Biochemist: A tryptophan sits among the helices of this site on the soluble lytic murein transglycosylase-like protein from Burkholderiales. The binder is a 92-residue minibinder.

Target: MNRISLIAFSGAIATAAAHAQPALNARPETVHTPNTCLLQAASYHGVNPLILRAIVYHESRDNPNLVLRNTNGTEDLGLAGLNTVHLAELARYGIRREQLLDGCVNMYVAAWHLRKQVSQYGNTWTAVGSYHSKTPVHRDRYAKQIYDVLLAWRAVP

Starting binder: MELVITRELEEAMKKFGLSRELLEALLRLAEEKFSPKEAFSPAVTVRDNGVIYEGVIQKDDDGRYWLYVFEVEEDGDDEELKIIAPVELRER

Structural biologist: Every structure and binding effect here is computed, not measured. Each round changes the parent sequence, the best binder so far, and is judged against it.

Biochemist: Rate L to E at position 29, I to L at 83 and P to K at 86. Binder L29 has no steady target contact, I83 pairs backbones with target E29 and touches A155, and P86 grazes target A23 and L24.

Structural biologist: Highly beneficial, the predictions say, so this becomes the parent sequence. The pose shifts, L83 and K86 graze target R154, and binder Q58 reaches target V156. These contacts hardly explain so large a gain.

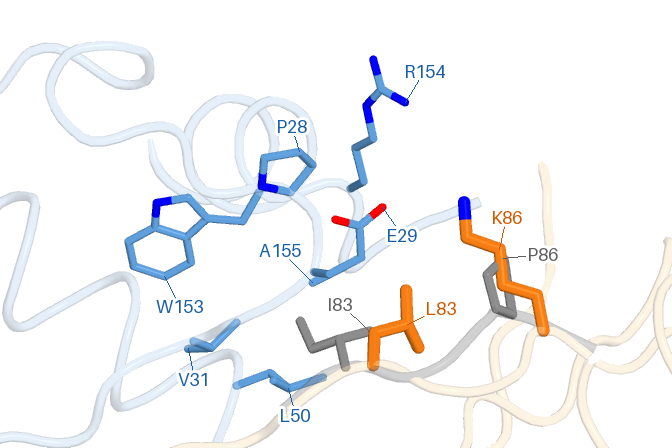
I to L at 83 and P to K at 86 near target E29, R154 and A155, with old side chains gray, new ones orange and target residues blue. These views use one predicted model apiece and draw its polar contacts as dashes; the text follows the consensus of the predictions, so the two can differ.

Biochemist: Tell me what S to D at position 19, F to Y at 40 and Y to V at 68 do to affinity. S19 has no steady contact, F40 nestles among target N48, I51, N123, T124, W125 and V128, and Y68 lies against target A155 through P157.

Structural biologist: They lower predicted affinity sharply. No reliable pose emerges, so the cause is unclear.

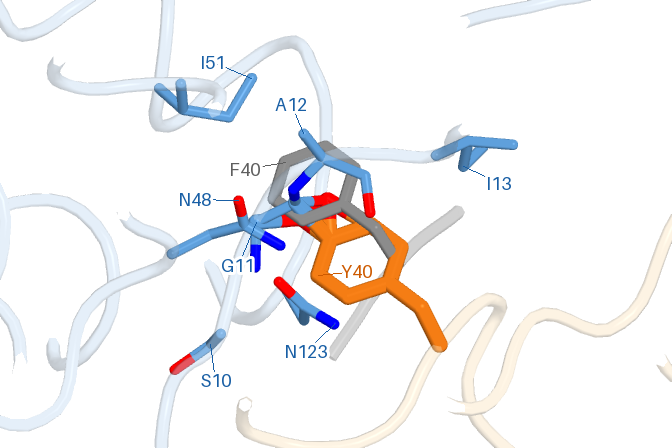
F to Y at 40, with target N48, I51 and N123.

Biochemist: Are V to F at position 56, Y to M at 68 and E to A at 79 favourable? V56 grazes target N48 and L50, Y68 hydrogen-bonds to target V156, and E79 contacts target T33 and L39.

Structural biologist: Yes, favourable as modelled, and they carry forward. In a shifted pose, F56 rests against target N48 and L50, M68 covers target V156 and P157, and A79 keeps the backbone pairing with target T33. The ring may fill space that valine leaves empty.

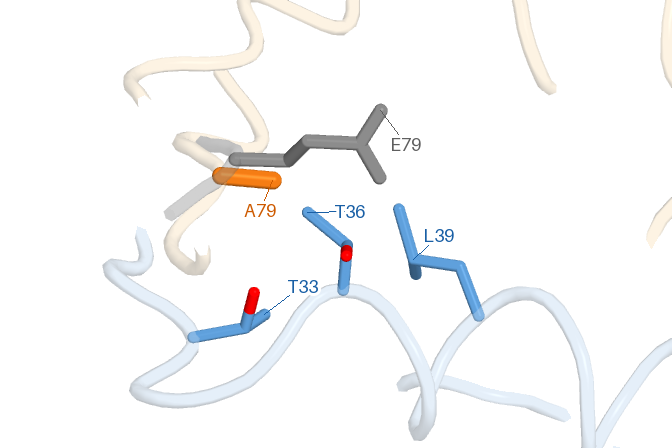
E to A at 79, with target T33, T36 and L39.

Biochemist: Do E to Y at position 38, Q to L at 58, D to V at 61 and W to L at 66 weaken binding? E38 hydrogen-bonds to target N123, Q58 and W66 touch target P157, and D61 skims target Y147.

Structural biologist: Yes, predicted binding is much weaker, with no dependable pose to show why.

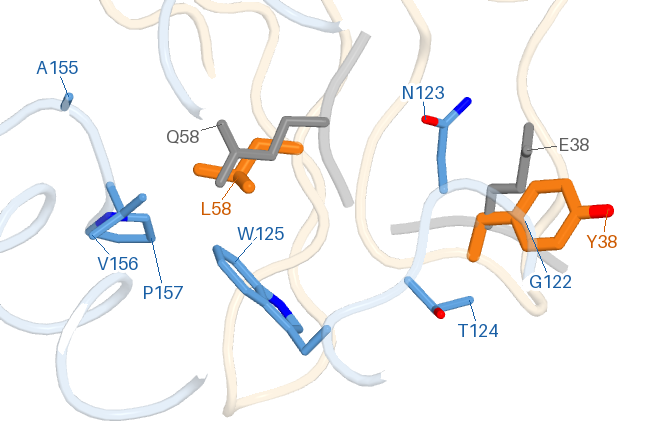
E to Y at 38 and Q to L at 58, with target N123 and P157.

Biochemist: Rate E to S at position 38, F to H at 40, Q to M at 58 and E to Q at 80. E38 and F40 meet target N123, Q58 target P157, and E80 target T30 and H32.

Structural biologist: Very harmful, by prediction. S38 loses the hydrogen bonds to target N123, and H40 loses target N48 and V128. Polar histidine may suit this partly hydrophobic pocket poorly.

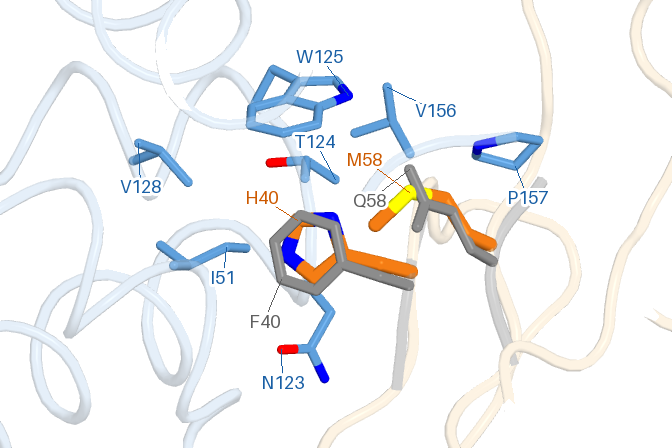
F to H at 40 and Q to M at 58, with target I51, W125 and P157.

Biochemist: What happens to affinity with E to S at position 38, A to F at 39, A to V at 43 and E to F at 80? E38 and A39 bond to target N123, A43 touches target P49, and E80 target T30 and H32.

Structural biologist: Computed affinity falls steeply. F39 gains target T124 and W125, but S38 lacks glutamate's hydrogen bonds and binder P42 leaves target V47, perhaps outweighing that gain.

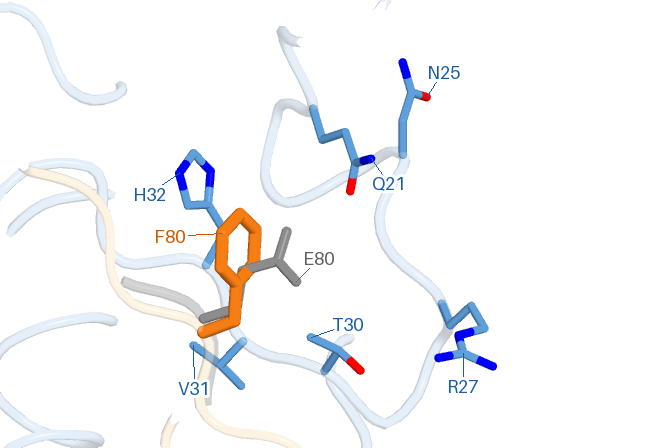
E to F at 80, with target T30 and H32.

Biochemist: Are F to T at position 40 and D to V at 61 favourable? F40 occupies the pocket by target I51, and D61 brushes target Y147.

Structural biologist: No, strongly unfavourable in the prediction, with no trustworthy pose. Threonine may underfill the pocket, though valine could also contribute.

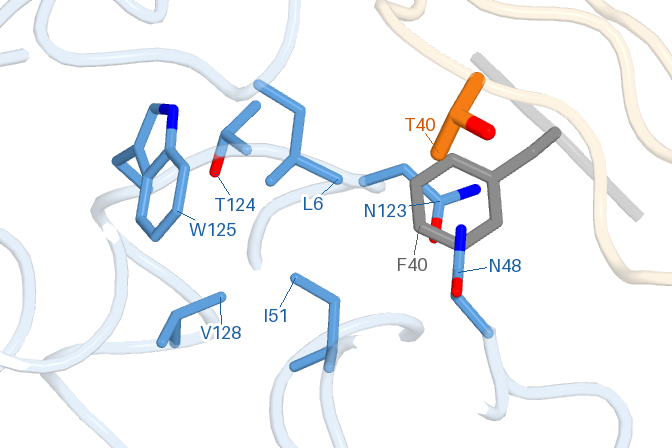
F to T at 40, with target I51, W125 and V128.

Biochemist: Do S to L at position 41, W to L at 66 and K to F at 86 weaken binding? S41's backbone bonds to target N48, W66 and K86 touch target P157, and K86 bonds to target V156.

Structural biologist: Yes, far weaker binding is expected. The pose is too uncertain to assign blame.

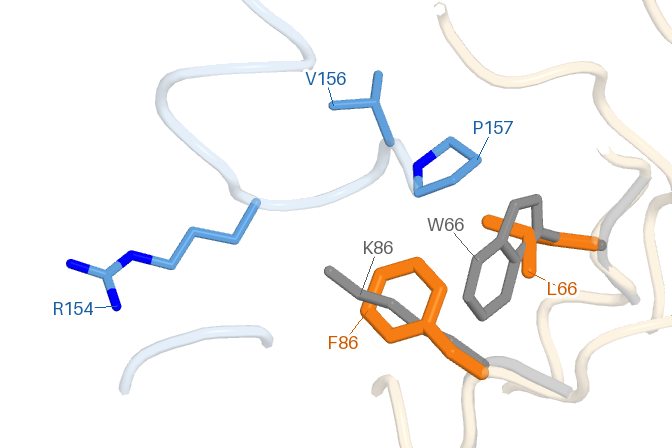
K to F at 86 and W to L at 66, overlaid on the parent's pose by target V156 and P157.

Biochemist: Rate T to S at position 6, F to S at 56 and K to E at 86. T6 has no stable contact, F56 meets target N48 and L50, and K86 target V156 and P157.

Structural biologist: Very harmful, as computed. The pose moves and S56 only grazes target N48. E86 forms a salt bridge with target R154, which apparently cannot offset the lost packing.

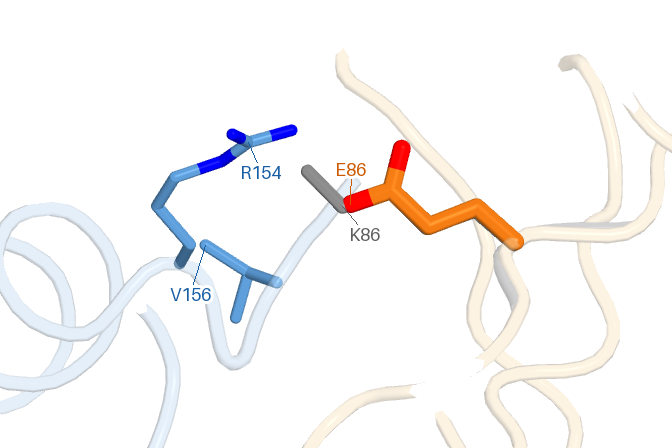
K to E at 86 by target R154 and V156, with the old binder overlaid on the new pose.

Biochemist: Tell me what E to D at position 38 and F to Y at 70 do to affinity. E38 bonds to target N123's backbone and side chain, and F70 touches target L50.

Structural biologist: They raise predicted affinity and join the parent sequence. D38 keeps the bond to that backbone, Y70 stays on target L50, and binder P42 gains target G46. The shorter acid might seat the loop better, but neither change is isolated.

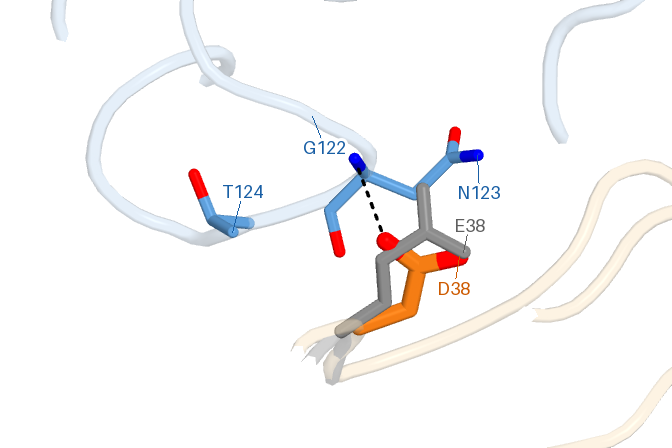
E to D at 38, with target G122, N123 and T124.

Biochemist: Are Y to F at position 70, D to E at 77, A to E at 79 and L to I at 83 favourable? Y70 touches target L50, and the others currently pair backbones with target T36, T33 and E29, respectively.

Structural biologist: No, unfavourable as modelled. E77 trades target T36 for N35, while E79 and I83 add packing and binder P42 loses target V47. The contacts give no clear explanation.

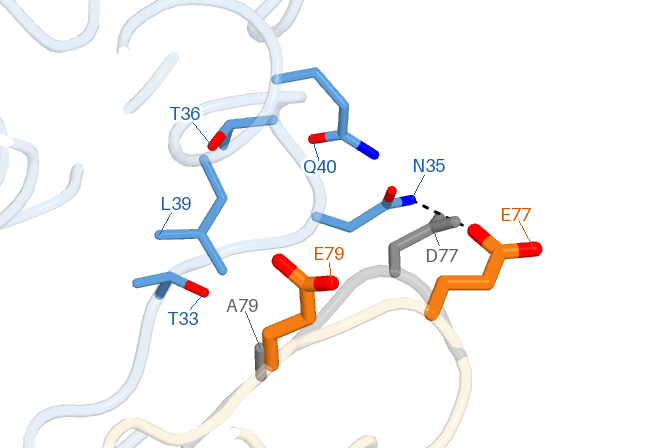
A to E at 79 and D to E at 77, with target T33, N35 and L39.

Biochemist: Do Q to I at position 58, V to M at 72 and D to L at 78 weaken binding? Q58 touches target P157, V72 skims target L39, and D78 hydrogen-bonds to target H32 and touches P34.

Structural biologist: Yes, greatly, by prediction. I58 and M72 add packing, but L78 loses target H32. Leucine's side chain cannot hydrogen-bond, which may be the cost.

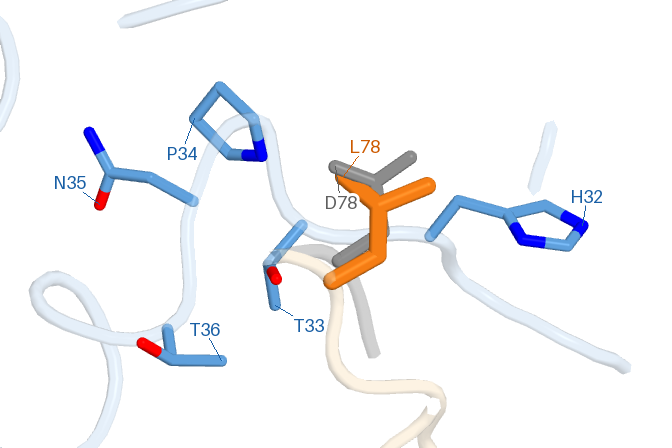
D to L at 78, with target H32 and P34.

Biochemist: Rate L to A at position 9, F to Y at 16, A to V at 39 and D to H at 48. Only A39 has a steady contact, pairing backbones with target N123.

Structural biologist: Beneficial, the predictions suggest, and all carry forward. V39 keeps that pairing and adds target T124 and W125, while binder F40 leaves that tryptophan and binder D61 bonds to target Y147. Valine's compact bulk plausibly helps, though it cannot be credited alone.

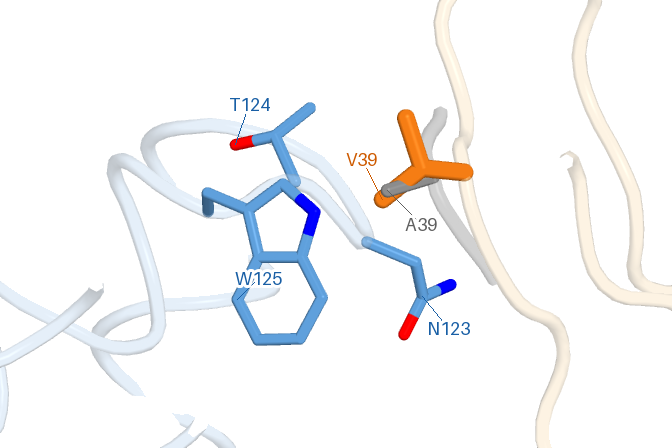
A to V at 39, with target N123, T124 and W125.

Biochemist: What do D to Y at position 60 and M to S at 68 do to affinity? Both old residues touch target P157, and M68 also meets target V156.

Structural biologist: They lower computed affinity. Y60 keeps its contact, but S68 has no steady partner, and binder Q58 and W66 leave target P157. Serine is probably too small and polar here.

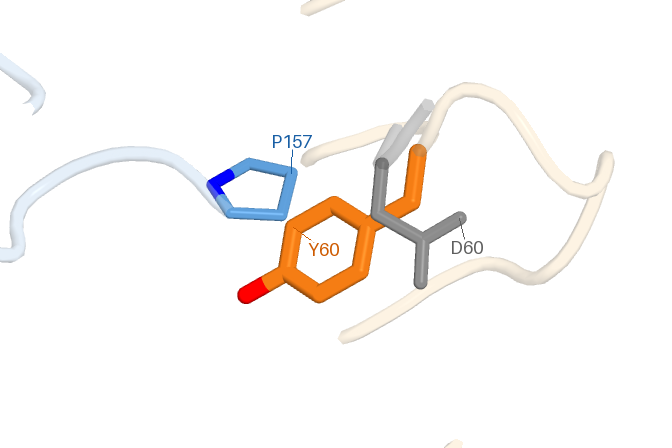
D to Y at 60, with target P157.

Biochemist: Are D to E at position 38, F to M at 40 and P to E at 42 favourable? D38 bonds to target N123, F40 fills its pocket, and P42 lies against target G46 and V47.

Structural biologist: No, they are predicted to be strongly unfavourable. M40 gains target W125 but loses T124 and V128, and E42 exchanges target V47 for a salt bridge with R115. Flexible replacements may hold the loop less well.

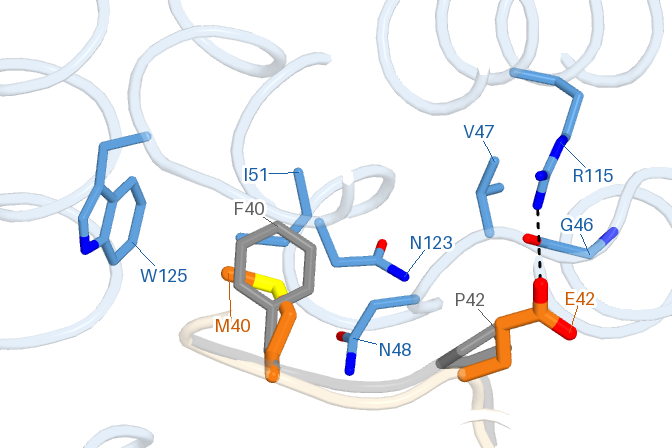
F to M at 40 and P to E at 42, with target G46, I51 and R115.

Biochemist: Do F to Y at position 40 and L to F at 81 weaken binding? F40 reaches target I51 and V128, while L81 pairs backbones with target V31 and touches L39.

Structural biologist: Yes, modelled binding is weaker, although Y40 keeps the pocket contacts and F81 adds target P49 and L50. Burying a hydroxyl or crowding the strand could be responsible.

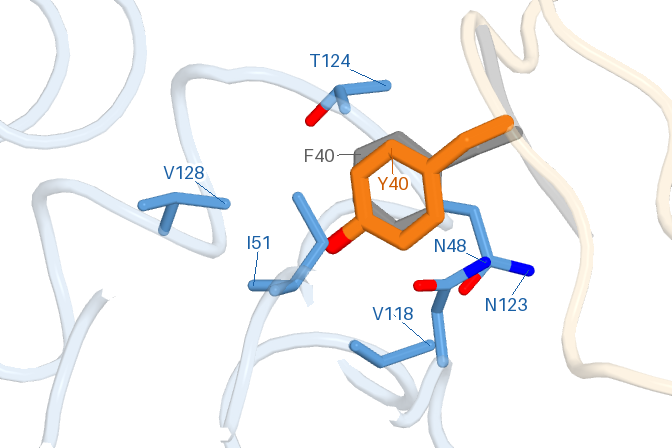
F to Y at 40, with target I51, N123 and V128.

Biochemist: Rate F to D at position 40, V to S at 72, D to S at 78 and L to Q at 83. Their target partners include I51, L39 (faintly), H32 and E29, respectively.

Structural biologist: Very harmful, by prediction, and no convincing pose forms. Burying a charge at position 40 is one plausible cause.

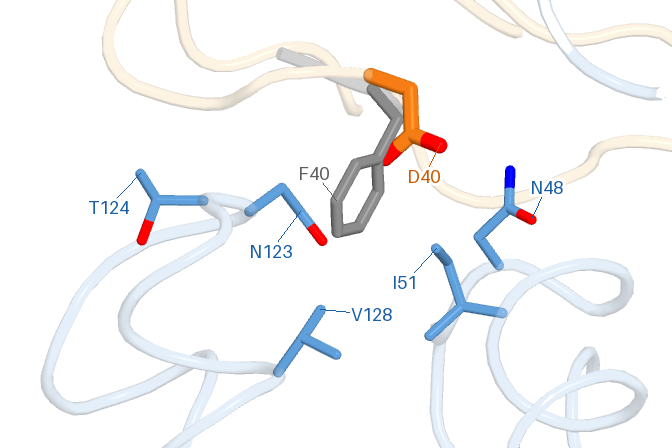
F to D at 40, overlaid on the parent's pose by target I51 and V128.

Biochemist: Tell me what F to R at position 40, E to G at 54, Y to F at 70 and G to A at 76 do to affinity. F40 occupies its pocket, Y70 touches target L50, E54 grazes target L39 and P49, and G76 skims target T36.

Structural biologist: Expected affinity drops sharply. The pose shifts, and R40 leaves target N123, T124 and V128 while bonding to A155's backbone. Arginine is probably too long and charged for the pocket.

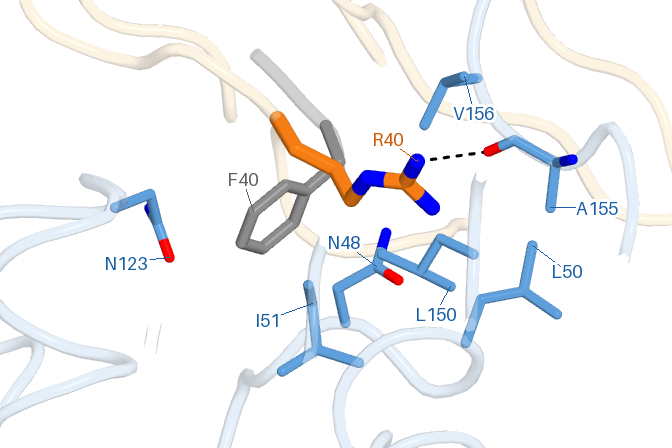
F to R at 40, with target N48, I51 and A155.

Biochemist: Which design comes out best?

Structural biologist: The one from round 13, predicted to bind far better than the start, with a confidently modelled interface.

Its sequence: MELVITREAEEAMKKYGLSRELLEALLREAEEKFSPKDVFSPAVTVRHNGVIYEGFIQKDDDGRYWLMVYEVEEDGDDAELKLIAKVELRER

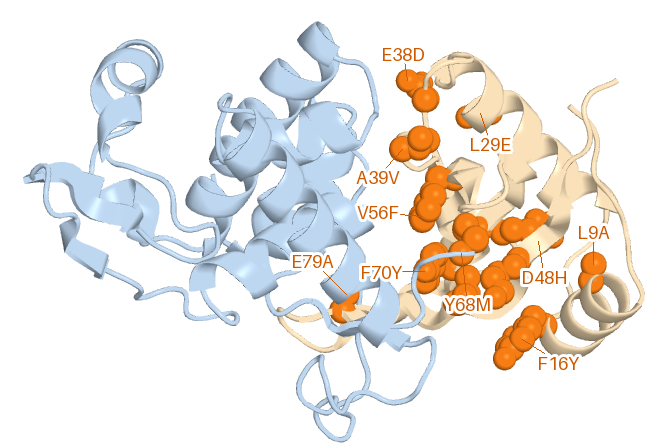
The whole final complex, with the target pale blue, the binder pale orange and side chains that differ from the start as orange spheres.

Biochemist: So what does this target want?

Structural biologist: The predictions favour a binder loop with a short acid at 38 and valine at 39 against target N123 through W125, phenylalanine at 40 by target I51 and V128, and proline at 42. They favour backbone pairing from binder positions 77, 79, 81 and 83, with D78 hydrogen-bonding to target H32. Aromatic F56 and Y70 cover target L50, while M68 and W66 offer nonpolar surface to target P157.

They argue against small polar residues at 56 or 68, leucine at 78, and replacing F40, even with tyrosine. Those changes always come with others, so each warning is an inference. Extra packing or a new salt bridge does not guarantee better predicted binding.